Student: The target is a DUF2147 domain-containing protein from Cytophagales: MKSKFAQISFAIFLYLGTSTTFAQNADAIVGKWYNTEKDAQVEILKEGGKYSGKIVWLAEPTENGKPKLDKNNSDKSKRTRPIMGMKLLNGFVYSDGTWEDGTIYDPKNGKTYSCIIKKKDDKTLEVRGYIGISFVGRTVEWTKVQ

The starting antibody Fv is: VH: QVQLQESGPGLVKPSETLSLTCTVSGFSITNSSLHWVRQAPGKGLEWLGVIARDGSTSYNTPFTSRLTISVDTSKNQFSLKLSSVTAADTAVYYCARFGGWALSHWGQGTLVTVSS VL: EIVLTQSPDFQSVTPKEKVTITCRASQSVGKFLHWYQQKPDQSPKLLIKHASELASGIPSRFSGSGSGTDFTLTINSLEAEDAATYYCQQTYTVPFTFGQGTKLEIK

Predicted complex (target, then binder):
Amino acid sequence: MKSKFAQISFAIFLYLGTSTTFAQNADAIVGKWYNTEKDAQVEILKEGGKYSGKIVWLAEPTENGKPKLDKNNSDKSKRTRPIMGMKLLNGFVYSDGTWEDGTIYDPKNGKTYSCIIKKKDDKTLEVRGYIGISFVGRTVEWTKVQ
Amino acid sequence: QVQLQESGPGLVKPSETLSLTCTVSGFSITNSSLHWVRQAPGKGLEWLGVIARDGSTSYNTPFTSRLTISVDTSKNQFSLKLSSVTAADTAVYYCARFGGWALSHWGQGTLVTVSS
Amino acid sequence: EIVLTQSPDFQSVTPKEKVTITCRASQSVGKFLHWYQQKPDQSPKLLIKHASELASGIPSRFSGSGSGTDFTLTINSLEAEDAATYYCQQTYTVPFTFGQGTKLEIK
């Protein structure tokens, strides 16, 4: 009876590394990335000078024979939208090694989080989300799709 | 680019309410938590409080009974009201946005003097 | 609340020297400790975020280190324009708190 969404999971890491001084460009996060549980792929694109991300693949795209819907959205008019193809990441601006000012939407709970993305290495993103006055938030890893 | 600008009266009488507005541009007010910080002349920085993007607030302990922070998303503004002011509330008042780690962008500050 | 104590309160220093400013938190803040520079009649400017990460546009002579309760801001080869007051701040939990400040003067 459990359905799986493109799950955005948060985990807290102790981040102890020194910043590496690799040259990065703003487009380094463009491409397809698995979420932490690898049950969804998000494609990050540049749109209008900012970065956004859409769900382009789900391991389980249907529920009871029908496409999974955004049924937990706080906006009732959006609840019939499919999870597949939804814009998950919105409004990121590149600033000196970090993609900032963006948000991440979690269709599992219908909440939007403030979000920061850093590139850990060629194959790994660190995705940090926080909400309310809990500013430490959580950081998870997304991995590049080959 | 990201900008914040404080506005409001520079002079407020004792016992009255200090009221300030911060107008923001270059980012959506709904994407960040928004903070007020003040600095009395010759003194250090004092964090006053925050309104988070979900509307939740937190105020520094000395101000919990006197401070209100609110947001008007239609105007891209947020405001501070500090009631029952005294000369001890004379300070430069700053609005600032949280950039995920720290207060990454600050307004220019506005001096508010509490005097008869 | 988390109290941040800076040392020293004031320092007069010669250009090109190395300057070290410390910040001690009354309880652990992990790496959610940041440094600001404030020049006379100006707004604070973020220098170091997350203990050790340089903010955008900040010269590499500035560096930060530490985690938990003990943090250091270092200025290598001080320049005349570095005359300012420096504040640490924690964002680990509300209320956010600042250190009392360290004023640097350049000889």

Tutor: Every structure and binding effect discussed here is computed rather than measured.

Student: Numbering sequentially along each chain, the first variant changes heavy arginine 53 to lysine. This CDR-H2 arginine grazes target Thr103, Thr112 and Ser114. Might the variant be expected to bind more poorly?

Tutor: Yes, much poorer binding is expected, so the starting design remains our template. No reliable complex emerges. Lysine keeps the charge, which suggests that arginine's reach or its broader hydrogen-bonding group matters.

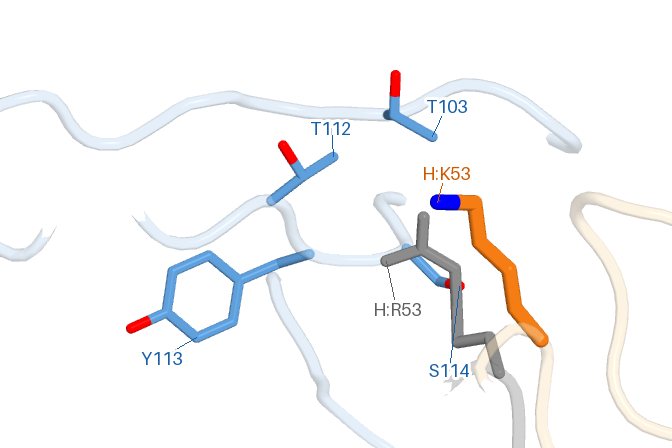
Heavy arginine 53 to lysine beside target Thr103, Thr112 and Ser114, with the old side chain gray, the new one orange and target residues blue. Only one of the repeated predictions is pictured each time, with dashes for its possible hydrogen bonds; only those that persist from model to model count as bonds in the text.

Student: Light Phe96, in CDR-L3, rests against target Phe135. Does phenylalanine 96 to tyrosine do anything to binding at all?

Tutor: Yes, it greatly weakens predicted binding and is dropped. The binder's placement becomes uncertain, perhaps because the added hydroxyl fits poorly in a close, nonpolar contact.

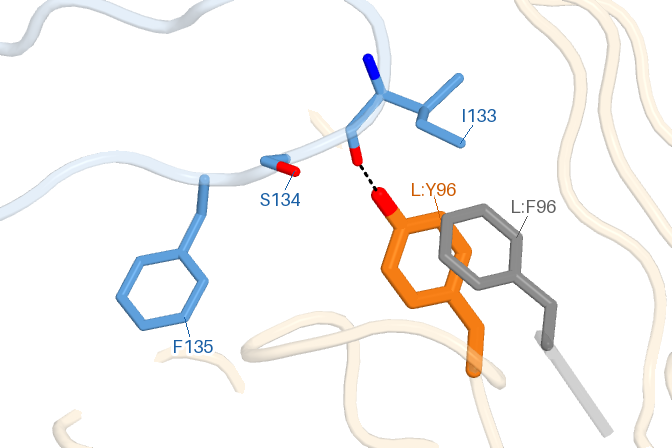
Light phenylalanine 96 to tyrosine, with target Ile133, Ser134 and Phe135.

Student: Light Ala55, in CDR-L2, hardly reaches target Asp96. Does alanine 55 to methionine hurt binding?

Tutor: No, it is predicted to help, and this becomes the template. Methionine lies against target Asp96, and light Ser56 gains a hydrogen bond to that aspartate. The longer side chain probably fills space that alanine leaves open.

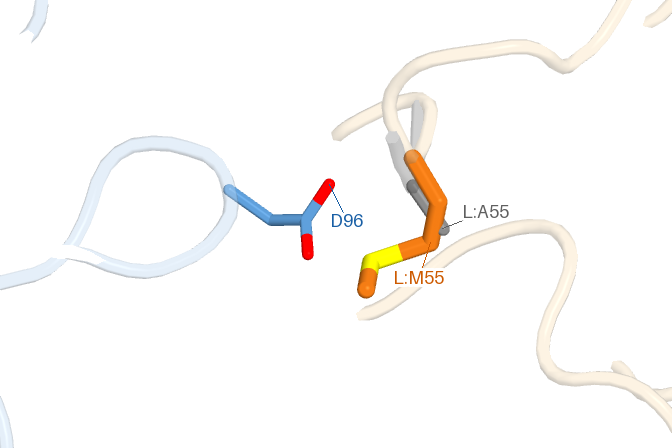
Light alanine 55 to methionine near target Asp96, with the old binder overlaid on the new pose.

Student: Heavy Gly100, in CDR-H3, hydrogen-bonds through its backbone to target Arg128. Does the glycine 100 to methionine variant lose affinity?

Tutor: Yes, predicted affinity falls sharply, so glycine stays. Methionine contacts target Asp96 and Thr98, and its backbone bonds to target Glu100. Heavy Trp101 gains contact with target Ile116, while light Ser56 loses its hydrogen bond. Despite the added packing, a side chain here may strain the loop.

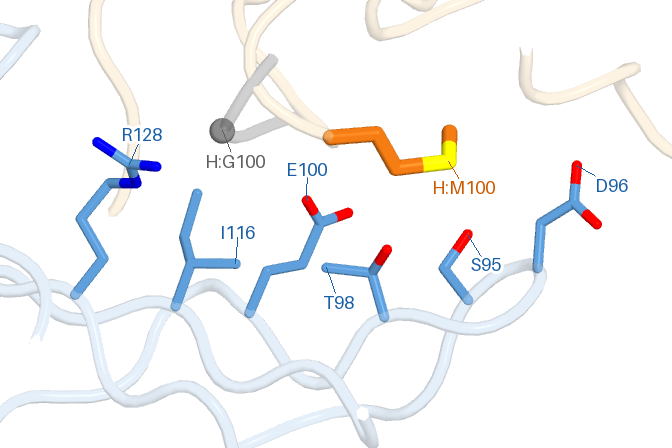
Heavy glycine 100 to methionine, with target Asp96, Thr98, Glu100 and Arg128.

Student: Heavy Arg97, in CDR-H3, forms salt bridges with target Glu100 and Asp101. How would you characterise arginine 97 to glycine?

Tutor: Severely impaired binding is predicted, and the template stands. There is no dependable bound arrangement, plausibly because the acidic pair loses its positive partner.

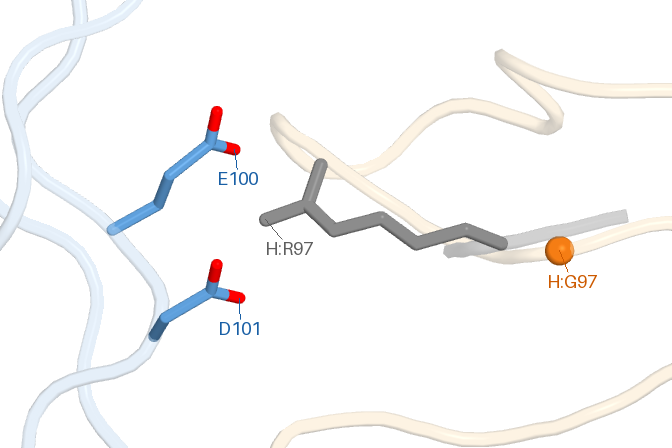
Heavy arginine 97 to glycine, with target Glu100 and Asp101.

Student: Now take heavy serine 32 to asparagine, glycine 100 to glutamine and tryptophan 101 to tyrosine together. The serine hydrogen-bonds to target Asp101, the glycine backbone bonds to target Arg128, and the tryptophan lies against target Thr98 and Arg128. Is this an improvement or a regression?

Tutor: A large predicted regression, so none is kept. Without a trustworthy complex, the cause is unclear. Replacing the glycine is a suspect, given the methionine result, but this variant cannot separate the substitutions.

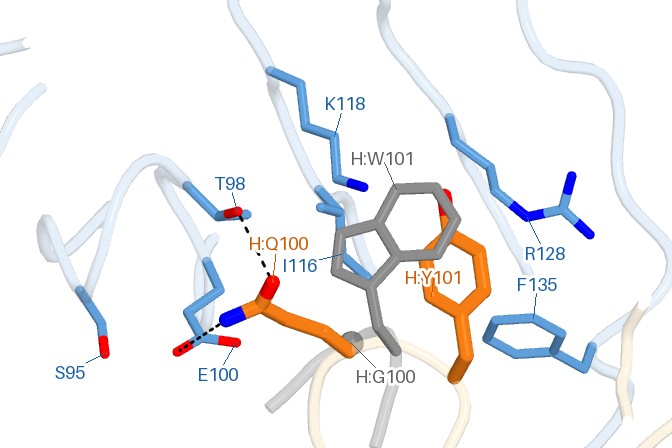
Heavy tryptophan 101 to tyrosine and glycine 100 to glutamine, with target Thr98, Glu100 and Arg128.

Student: Heavy Asp54, in CDR-H2, brushes target Ile131 and Gly132. Might aspartate 54 to threonine be expected to weaken binding?

Tutor: Yes, far weaker binding is expected, and aspartate stays. The variant cannot be placed with confidence. Such faint contacts don't explain that, though aspartate may help shape the loop.

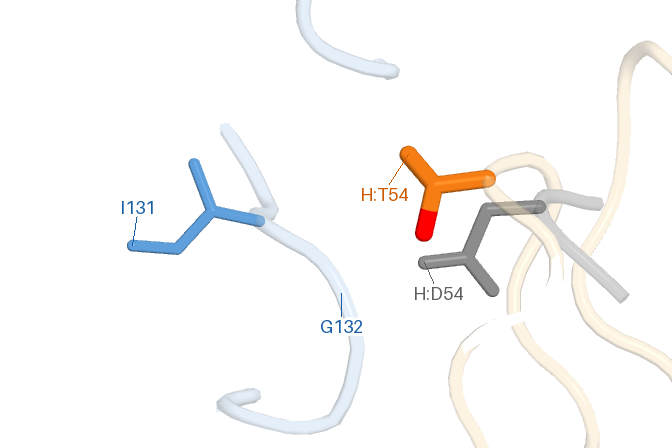
Heavy aspartate 54 to threonine, with target Ile131 and Gly132.

Student: Consider heavy glycine 100 to tyrosine, light phenylalanine 32 to serine and light phenylalanine 96 to tryptophan. The glycine bonds to target Arg128, light Phe32 leans on target Arg128 and Val136, and light Phe96 meets target Phe135. Does the combination affect binding at all?

Tutor: Yes, computed binding is much weaker, and the template is unchanged. The tyrosine contacts target Thr98, Glu100 and Ile116, with a backbone bond to that glutamate. The tryptophan still meets target Phe135, and heavy Phe98 gains target Tyr130. However, the serine makes no lasting contact, and light Lys49 and Met55 lose interactions with target Asp96. Weakened light-chain contacts may outweigh the gains, but no single substitution can be blamed.

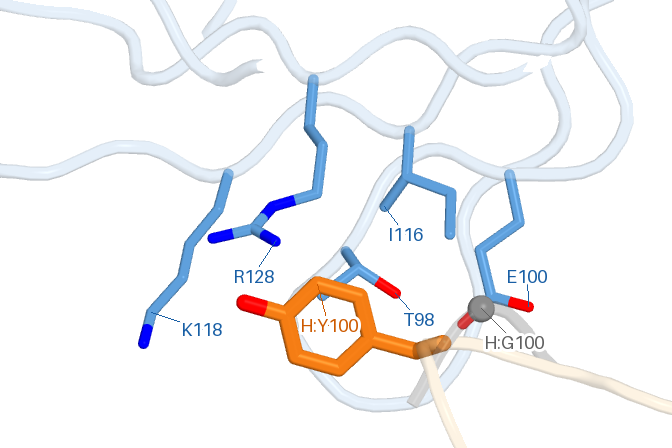
Heavy glycine 100 to tyrosine, with target Thr98, Glu100, Ile116 and Arg128.

Student: Returning to the arginine that bridges target Glu100 and Asp101, does heavy arginine 97 to histidine hurt binding?

Tutor: Yes, it hurts predicted binding badly, so arginine stays. No convincing complex forms. Histidine is shorter and mostly neutral, so, like glycine, it probably cannot satisfy the acidic pair.

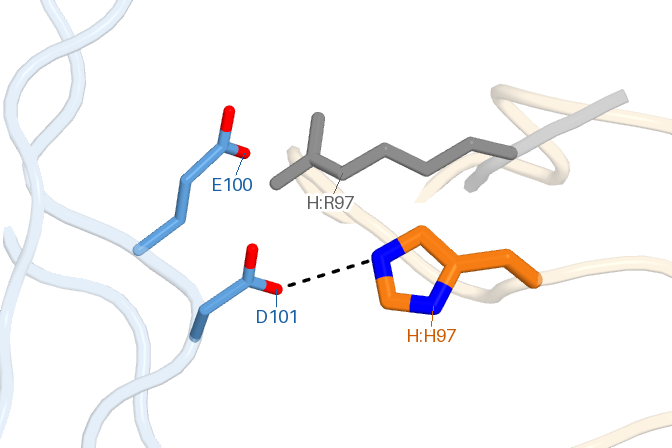
Heavy arginine 97 to histidine, with target Glu100 and Asp101.

Student: Heavy Asn31, in CDR-H1, sits against target Asp101. Does the asparagine 31 to serine variant lose affinity?

Tutor: No, it gains predicted affinity and becomes the template. Serine keeps the contact, while light Ser56 loses its hydrogen bond to target Asp96. The contacts don't explain the gain, though a smaller polar residue may fit more easily.

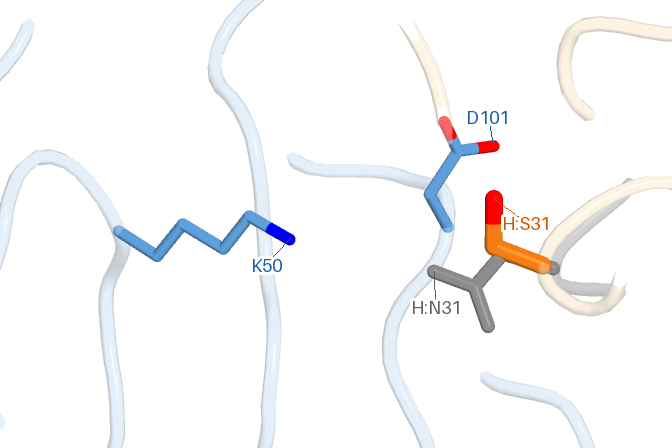
Heavy asparagine 31 to serine, with target Lys50 and Asp101.

Student: Heavy Trp101 rests on target Thr98 and Arg128. How would you characterise tryptophan 101 to phenylalanine?

Tutor: Improved binding is predicted, and the substitution is carried forward. Phenylalanine keeps target Thr98 and trades target Arg128 for Lys118. The smaller ring may settle better among those long side chains.

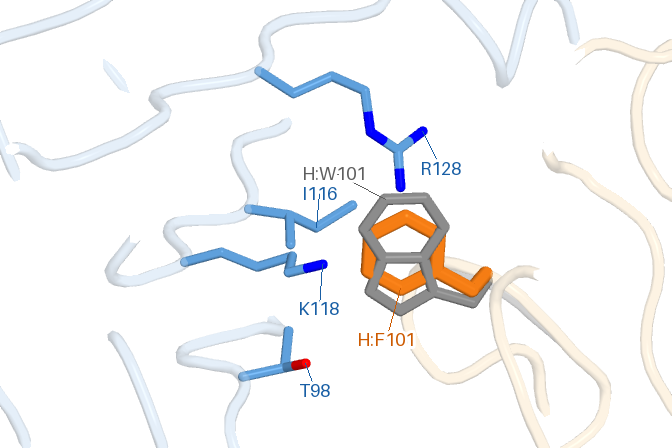
Heavy tryptophan 101 to phenylalanine, with target Thr98, Lys118 and Arg128.

Student: Next come heavy serine 32 to threonine, heavy phenylalanine 101 to aspartate and light glycine 30 to aspartate. The serine now only grazes target Asp101, the phenylalanine contacts target Thr98 and Lys118, and the glycine has no consistent partner. Improvement or regression?

Tutor: A predicted improvement, and all three enter the template. Heavy Asp101 forms a salt bridge with target Arg128, while the other two positions remain as marginal as before. The heavy Gly100 backbone switches from target Arg128 to Glu100, and light Val94 gains contact with target Phe135. Charge pairing is a plausible reason, although its contribution is not isolated.

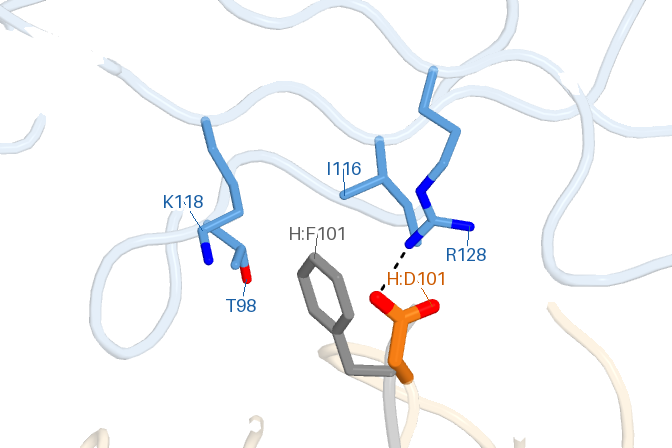
Heavy phenylalanine 101 to aspartate, with target Thr98, Lys118 and Arg128.

Student: Heavy Thr57, in CDR-H2, skims target Ile133. Might the threonine 57 to tryptophan variant bind more poorly?

Tutor: No, predicted binding is similar, and threonine stays. Tryptophan also only skims target Ile133, and heavy Ser58 loses its packing there. The extra bulk apparently finds nothing useful to fill.

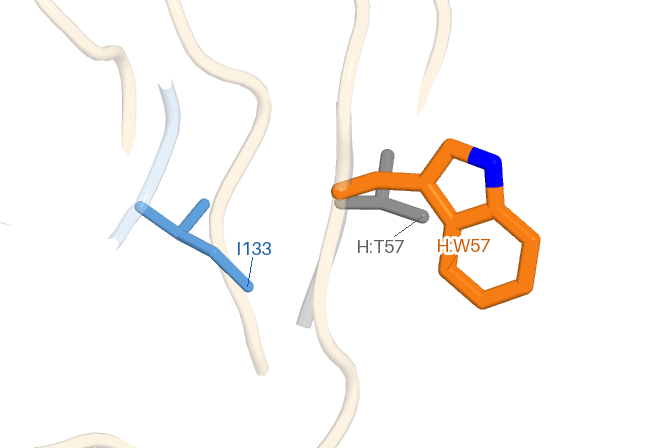
Heavy threonine 57 to tryptophan, with target Ile133.

Student: Take heavy alanine 52 to histidine, threonine 57 to lysine and glycine 99 to alanine. Heavy Ala52 nestles against target Gly132, while the threonine and glycine brush target Ile133 and Glu100, respectively. Does this do anything to binding?

Tutor: Yes, modelled binding weakens greatly, and all are discarded. No reliable arrangement appears. Histidine might crowd the target backbone, or losing glycine might distort CDR-H3, but the effects cannot be separated.

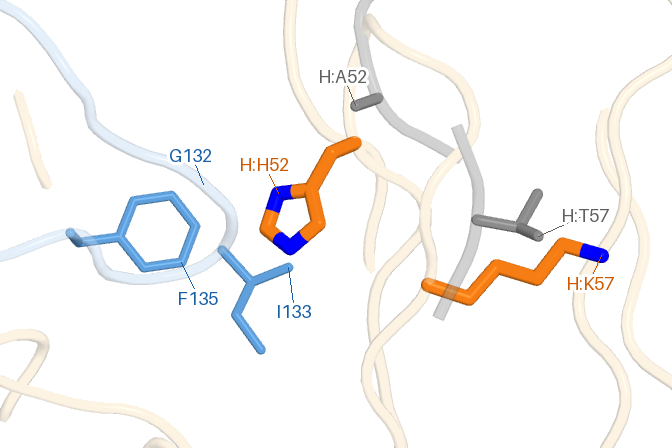
Heavy alanine 52 to histidine and threonine 57 to lysine, with target Gly132, Ile133 and Phe135.

Student: Heavy Arg53 now hydrogen-bonds to the backbone of target Asp101 and Gly102. Does arginine 53 to asparagine hurt binding?

Tutor: Yes, the predicted harm is large, so arginine stays. Asparagine bonds to target Ser114 instead. Heavy Ser31 loses target Asp101, and heavy Arg97 loses its bridge to target Glu100. Light Lys49 pairs with that glutamate, giving up its bond to the backbone of target Asp96. Together with the lysine result, this suggests that arginine's long, branched tip helps align the surrounding contacts.

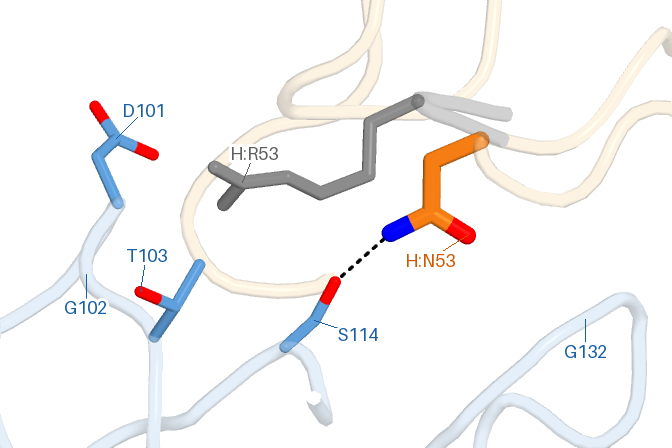
Heavy arginine 53 to asparagine, with target Asp101, Gly102 and Ser114.

Student: Consider heavy arginine 97 to histidine, heavy phenylalanine 98 to valine and light histidine 50 to glutamate. The arginine bridges target Glu100 and Asp101, the phenylalanine meets target Phe135, and light His50 touches and hydrogen-bonds to target Lys118. Does this variant lose affinity?

Tutor: Yes, much predicted affinity is lost, and the template holds. Light Glu50 bridges target Lys118 and Arg128. Heavy Val98 keeps target Phe135, joined by heavy Asp101 and light Thr91, and heavy Val50 reaches target Ile133. But heavy His97 has no stable partner, heavy Ser31 and Arg53 lose interactions with target Asp101, and heavy Ser33 leaves target Phe135. Replacing heavy Arg97 is damaging alone, so it probably contributes here.

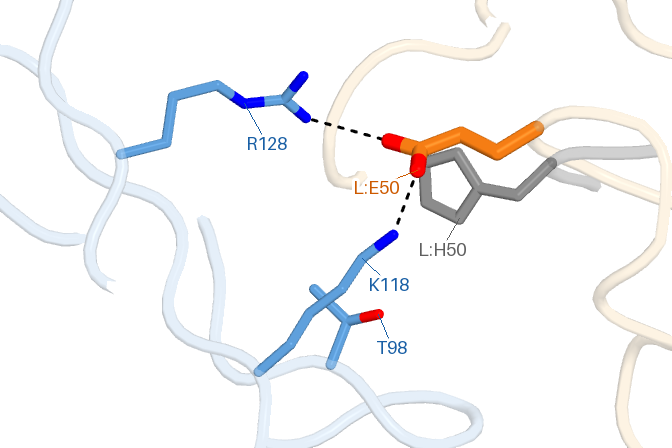
Light histidine 50 to glutamate, with target Thr98, Lys118 and Arg128.

Student: Which design comes out best overall?

Tutor: The current template, carrying heavy Ser31, Thr32 and Asp101 with light Asp30 and Met55. Its interface is confidently modelled, and it is predicted to bind far better than the start: VH: QVQLQESGPGLVKPSETLSLTCTVSGFSITSTSLHWVRQAPGKGLEWLGVIARDGSTSYNTPFTSRLTISVDTSKNQFSLKLSSVTAADTAVYYCARFGGDALSHWGQGTLVTVSS VL: EIVLTQSPDFQSVTPKEKVTITCRASQSVDKFLHWYQQKPDQSPKLLIKHASELMSGIPSRFSGSGSGTDFTLTINSLEAEDAATYYCQQTYTVPFTFGQGTKLEIK

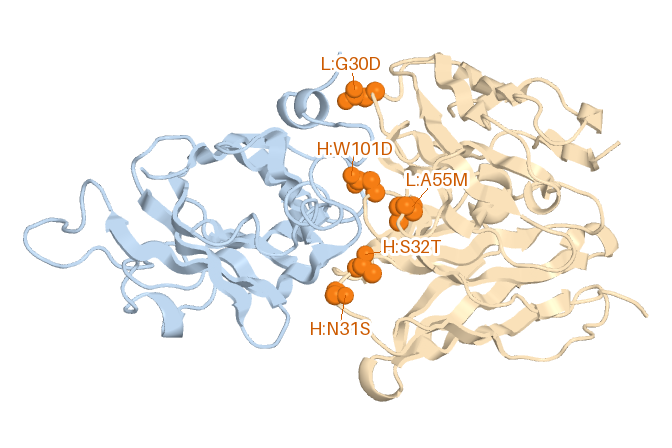
The whole final complex, with the target pale blue, the binder pale orange and side chains that differ from the start as orange spheres.

Student: So what does this target want from a binder?

Tutor: The predictions favor matched charges: heavy Arg97 against target Glu100 and Asp101, heavy Asp101 against target Arg128, and light Glu53 against target Lys118. They also favor arginine at heavy 53 for reaching the target backbone.

Around target Phe135 and Val136, they favor nonpolar packing from heavy Phe98 and light Phe32, Tyr92, Val94 and Phe96. Methionine suits light 55, beside target Asp96, and the small serine suits heavy 31.

They argue against replacing heavy Arg53, Asp54 or Arg97, putting a large side chain at heavy 100, or adding a hydroxyl to light Phe96. Extra contacts alone do not ensure better predicted binding, especially when existing ones are displaced.